Shaping a minibinder for an actinomycete carrier domain

How do you cover a patch of methionines, leucines and phenylalanines when charged side chains and exposed backbone lie right beside it? Burying nonpolar surface is generally rewarding, but a polar group that loses its water needs a new partner. That is the problem posed by our target, a carrier domain-containing protein from Actinomycetes. Every structure and every effect described here comes from a computer prediction of the interface, not from measurement.

Here is the target: MTDTPSERPGADQIAAGVTAFLHERVKVTPDPEQDLFAAGLVSSMFAMELVVHLEREHDIVIAGPDLVLDNFRSVRRMTDLVLRLREEPVASGA

And here is the starting minibinder, 73 residues long: SEELERIKEQFVKDLIEAVQPIIDEIGAELMKKASEKLGPEETEQVRESHEEAVFAYIAKKIQEMIEELKKLQ

In silico complex, binder last:
Amino acid sequence: MTDTPSERPGADQIAAGVTAFLHERVKVTPDPEQDLFAAGLVSSMFAMELVVHLEREHDIVIAGPDLVLDNFRSVRRMTDLVLRLREEPVASGA
Amino acid sequence: SEELERIKEQFVKDLIEAVQPIIDEIGAELMKKASEKLGPEETEQVRESHEEAVFAYIAKKIQEMIEELKKLQ
Repeated sequence: MTDTPSERPGADQIAAGVTAFLHERVKVTPDPEQDLFAAGLVSSMFAMELVVHLEREHDIVIAGPDLVLDNFRSVRRMTDLVLRLREEPVASGA
Repeated sequence: SEELERIKEQFVKDLIEAVQPIIDEIGAELMKKASEKLGPEETEQVRESHEEAVFAYIAKKIQEMIEELKKLQ
């Protein structure tokens, strides 16, 4: 499989994907900085489905100190989490 | 593997489904009591703390399950 190593999804593309997931699953289309858990807009338990979605979509691991509700509070926070975690080395590799 | 990812996805869905009614009942009672004693801002803080506690509990259980699955490989 030939690859294109230089182009990864940018912040806007990640945010759009998260927003589409939210629209599809819970029928909300929040602004990127909107608090998803304030006033019960989205259940905090749904945040675990967000974890699974992000890990699969972006091939990252969300565990330990990163697995806190605050990281999923908004589309922007989830985007920042993905950007940060994809810069970290995979534990099994170099 | 694809099988491990599928098991994790199903486990998360099953766990949420199993605990959701209990969490909803506890949350409703908590919010009722908070609203009787506290102002609106403090009542919202109670709701947020409950949501955080629920997430932390669920995340811990998922991590424990994943670690057990790794032992079986």

The binder presents two helices. The first lies across target M45, M48 and V52 and forms salt bridges to target E55 and R56. On the second, E51 hydrogen bonds to target S44, and F55 sits among target A47, M48, L67, V68, L69 and F72. Each candidate is made from, and compared with, the best design so far, which we call the incumbent. Swaps always refer to binder residues.

We begin with A59S, on the second helix, where alanine rests against target L67. The swap is predicted to be tolerated, with no real gain, so the incumbent stays. Serine keeps that contact and also meets target M48. There seems to be room for a hydroxyl, but little for it to do.

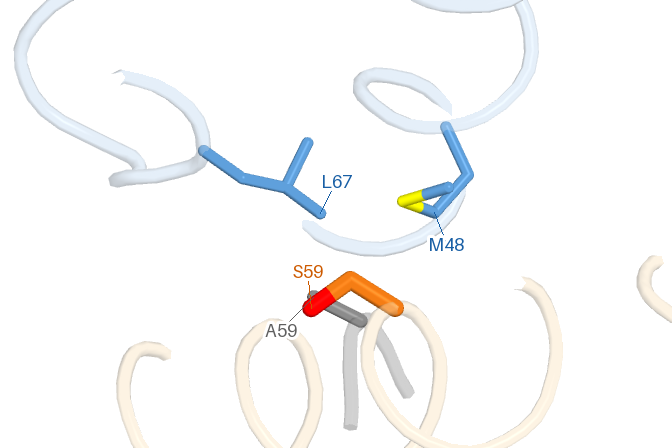
Binder A59S beside target M48 and L67, with the old side chain gray, the new one orange and target residues blue. Dashes in these pictures mark polar contacts in a single prediction; the text goes by what most predictions agree on, which may be fewer bonds.

Next is I16W, on the first helix, where isoleucine lies against target M45 and M48. The calculation disfavors it, and we keep isoleucine. No reliable pose emerges, so we have no new contacts to read. Plausibly, the rigid indole is too bulky for this space.

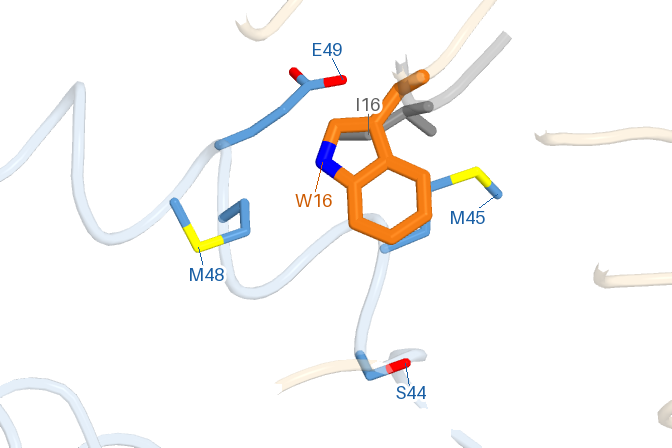
Binder I16W with target S44, M45, M48 and E49.

V12N + Q63L changes both helices. The valine touches target M48 and V52, and the glutamine touches target L67. This candidate underperforms in silico and is dropped. N12 keeps both neighbors and hydrogen bonds to the target M48 backbone, L63 only grazes target L67, and binder E48 gains a salt bridge to target R73. Burying an amide may cost more than its hydrogen bond repays, though we cannot separate the swaps.

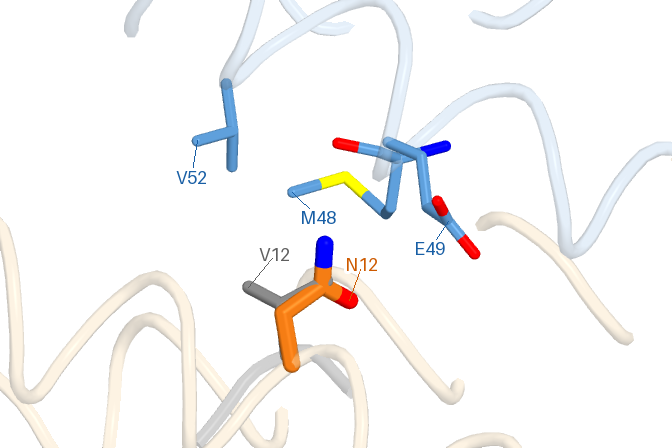
Binder V12N near target M48, E49 and V52.

Now consider E5R, early in the first helix, where glutamate has no lasting contact with the target. This swap is predicted to stabilize the complex greatly, and the candidate becomes the incumbent. Arginine forms a salt bridge with target D59, hydrogen bonds to the backbone of target E55 and I60, and leans on target R56. Its reach and its hydrogen bond donors probably outweigh that nearby positive charge, along with some packing lost at binder E51 and Q63.

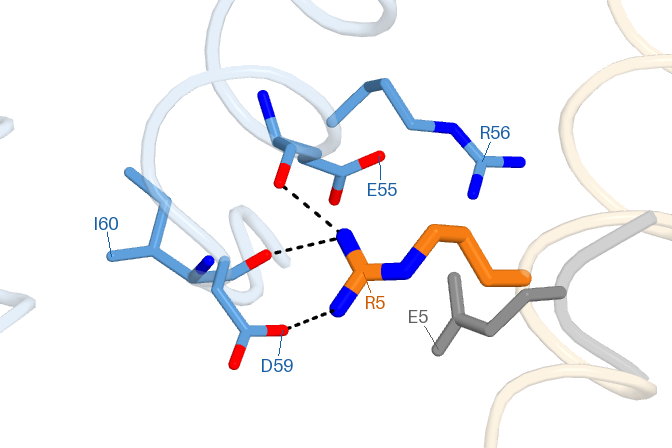
Binder E5R with target E55, R56, D59 and I60, the old binder overlaid on the new pose.

R47F replaces a second-helix arginine that hydrogen bonds to the backbone of target F37 and touches target A39. By the model, the result is less likely to bind, so arginine stays. The new ring merely brushes target F37. It cannot donate the hydrogen bond, which likely explains the loss.

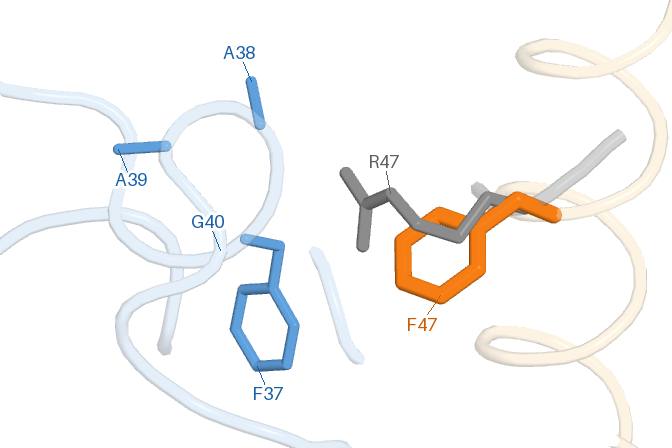
Binder R47F alongside target F37, A38, A39 and G40.

In E2K + E51D, the first glutamate is paired with target R56, while the second hydrogen bonds to both backbone and side chain of target S44. The pair is predicted to be damaging and is set aside. K2 finds no steady partner. D51 still hydrogen bonds to the serine, but the backbone bonds are gone, as is the one from binder R5 to target E55. The reversed charge, the shorter reach or both could be responsible.

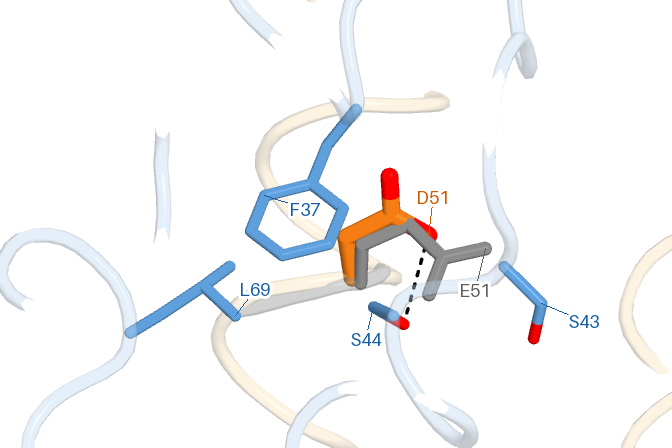
Binder E51D among target F37, S43, S44 and L69.

With R5S we return to the arginine that engages target E55, R56, D59 and I60. The swap is predicted to destabilize the complex, and we retain R5. Serine makes no persistent contact, and the bridge from binder E2 to target R56 also disappears. Neither serine nor glutamate engages the target from here, which suggests that length and positive charge are what count.

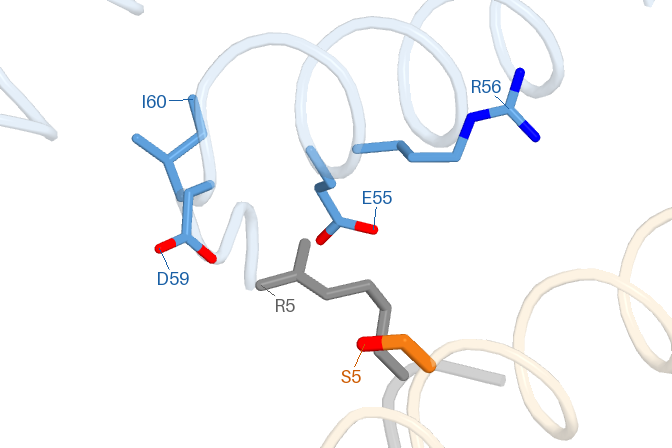
Binder R5S facing target E55, R56, D59 and I60.

E48L + Q63N alters two second-helix residues at the margin of the interface: glutamate skims target A38, and glutamine skims target A63 and G64. The calculation favors this candidate, and both swaps enter the incumbent. L48 settles against target F37, and N63 hydrogen bonds to the target G64 backbone. Binder R47 also gains a bond to the target A38 backbone, binder E51 meets target S43, and binder I62 shifts from target M48 to L67. Each new side chain seems to suit its neighbor, but neither can claim the credit alone.

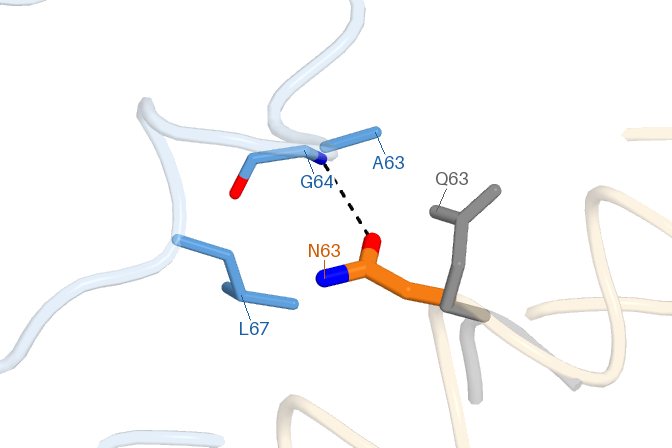
Binder Q63N next to target A63, G64 and L67.

I23A + I62V shortens two isoleucines, one on the first helix against target M45 and one on the second against target L67. Together they make binding less likely in the model, so neither is kept. A23 hardly reaches the methionine, V62 still touches the leucine, and binder E51 loses contact with target S43. Reduced nonpolar burial is a reasonable guess at the cause.

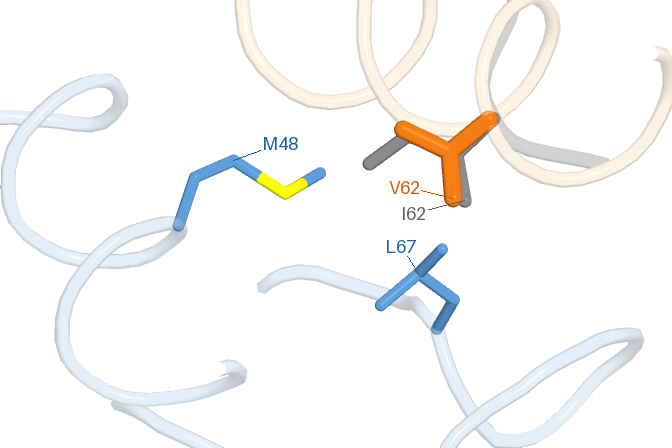
Binder I62V, from the paired swap, with target M48 and L67.

What about I62V alone, at that same contact with target L67? It underperforms the incumbent in silico and is discarded. Valine keeps the same partner, so the contacts do not explain the drop, though the missing carbon may loosen the fit. This swap is therefore enough to incur a penalty, while the effect of I23A remains unknown.

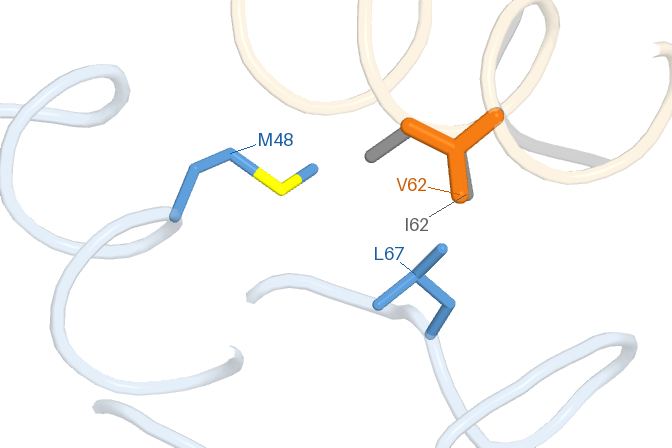
Binder I62V as a single swap, with target M48 and L67.

E9D shortens a first-helix glutamate that touches target V52 and pairs with target R56. The calculation is indifferent, and the incumbent stands. Aspartate preserves the salt bridge, loses the valine contact and sits near the negative charge of target E55. Apparently those changes matter little overall.

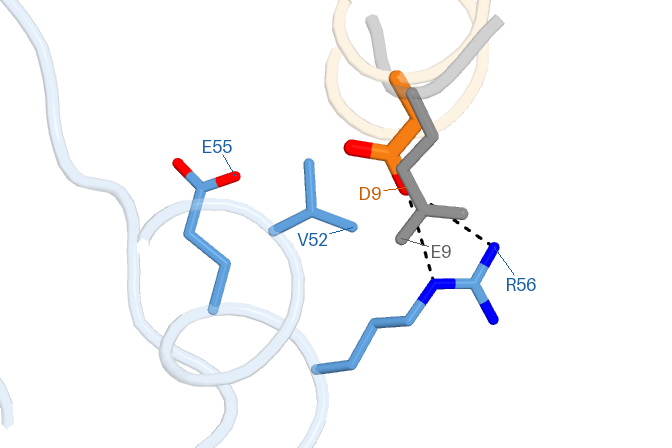
Binder E9D with target V52, E55 and R56.

Back on the second helix, we have E44L + I58L. The glutamate only just reaches target A38, while the isoleucine contacts target M45 and M48. The combination is predicted to be advantageous and becomes the incumbent. L44 rests on target A38, and L58 keeps both methionines. Binder L48 now also touches target A38, and binder E51 touches target F37. Broader nonpolar coverage there may be the reason, although a better fit at L58 could contribute too.

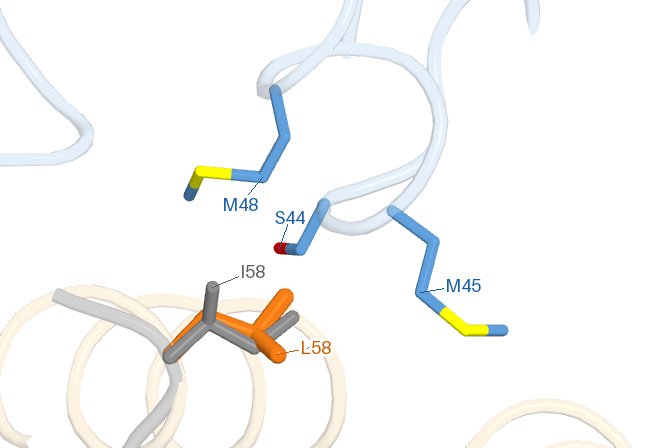
Binder I58L beside target S44, M45 and M48.

E52K reverses the charge of a second-helix residue lying against target L69. It performs about as well in silico, and we stay with glutamate. Lysine maintains the contact while approaching the positive charge of target R73. Perhaps the hydrocarbon stem, which both residues offer, matters more than the tip.

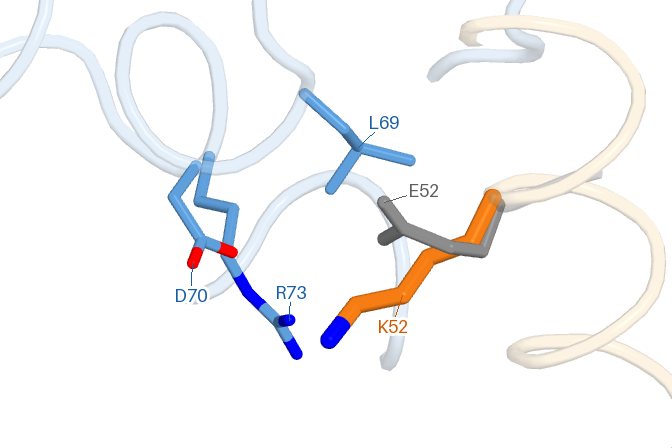
Binder E52K near target L69, D70 and R73.

K8Y + Q20E takes us to the first helix. The lysine bridges to target E55 and hydrogen bonds to the target I62 backbone, and the glutamine touches target M45. The predicted effect is neutral, so neither swap is adopted. Tyrosine lies against target E55 and hydrogen bonds to it, while E20 keeps the methionine contact. Binder R5 loses its backbone bonds, but binder I62 and I66 gain contacts with target M48 and A63, respectively. The gains and losses may simply cancel.

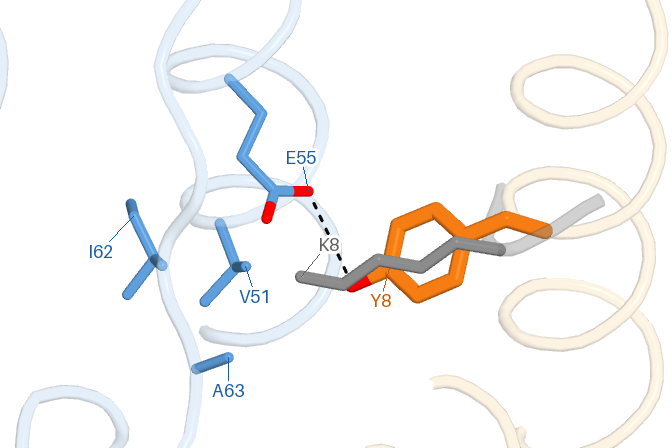
Binder K8Y among target V51, E55, I62 and A63.

In E9P + D24T, also on the first helix, the glutamate contacts target V52 and R56, and the aspartate grazes target M45. By the model, binding is about as likely as before, and the incumbent is unchanged. Proline keeps the valine contact, and threonine remains peripheral. Target R56 loses its salt bridges to binder positions 2 and 9, suggesting that they are dispensable here. Proline usually strains a helix, and the contacts do not tell us why no net cost appears.

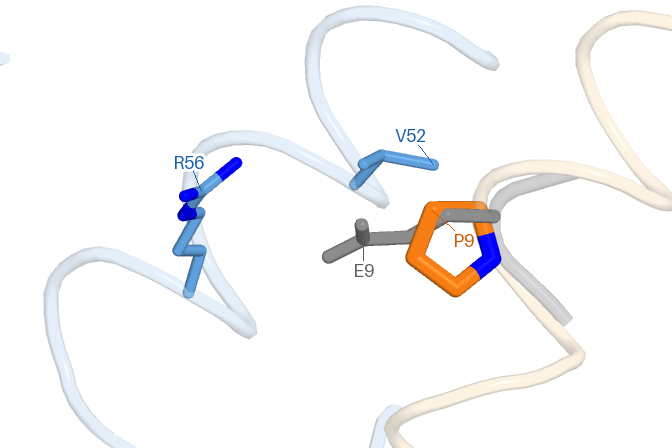
Binder E9P opposite target V52 and R56.

E2Y replaces the glutamate near the start of the first helix that pairs with target R56. The calculation neither favors nor disfavors it, and we keep E2. Tyrosine has no stable target contact, and binder R5 loses its bonds to the target E55 and I60 backbone. The bridge from R5 to target D59 survives, which may be enough to hold this end.

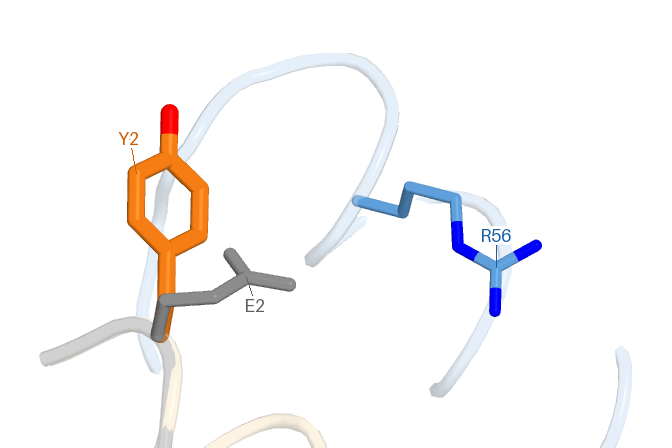
Binder E2Y with target R56.

The best design overall thus carries E5R + E44L + E48L + I58L + Q63N. It far outperforms the start in silico, and its interface is predicted with confidence.

Its sequence is: SEELRRIKEQFVKDLIEAVQPIIDEIGAELMKKASEKLGPEETLQVRLSHEEAVFAYLAKKINEMIEELKKLQ

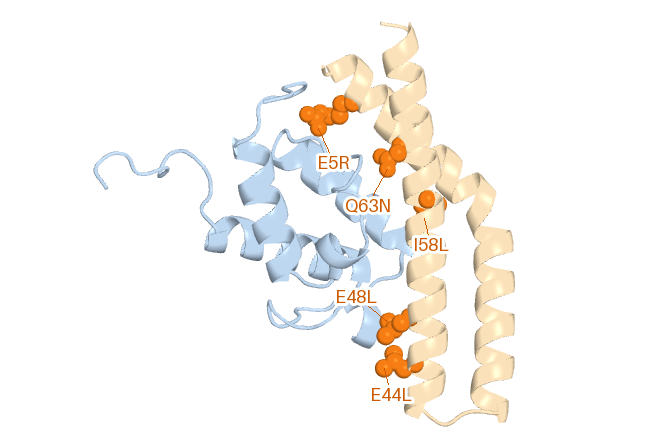
The whole final complex, with the target pale blue, the binder pale orange and the side chains that differ from the start as orange spheres.

So what does this target want? In the middle, the predictions favor nonpolar side chains of fitting size: binder I16 and L58 against target M45 and M48, binder V12 against target V52, and binder I62 against target L67. Binder F55 sits at the heart of this patch, although no candidate varies it.

Around that center, they most clearly favor arginine at binder position 5, reaching target D59, and prefer the hydrogen bond donor R47 to phenylalanine. Leucines at binder 44 and 48 over target F37 and A38, N63 at the target G64 backbone, and E51 at target S44 also belong to the favored pattern, though the evidence for these, as for V12 and L58, comes from paired swaps.

The predictions argue against tryptophan at binder position 16, serine at 5 and valine at 62, and less certainly against asparagine at 12 or aspartate at 51. They leave more freedom at binder positions 2, 8, 9, 20, 24, 52 and 59, each of which accepts at least one alternative with little net change.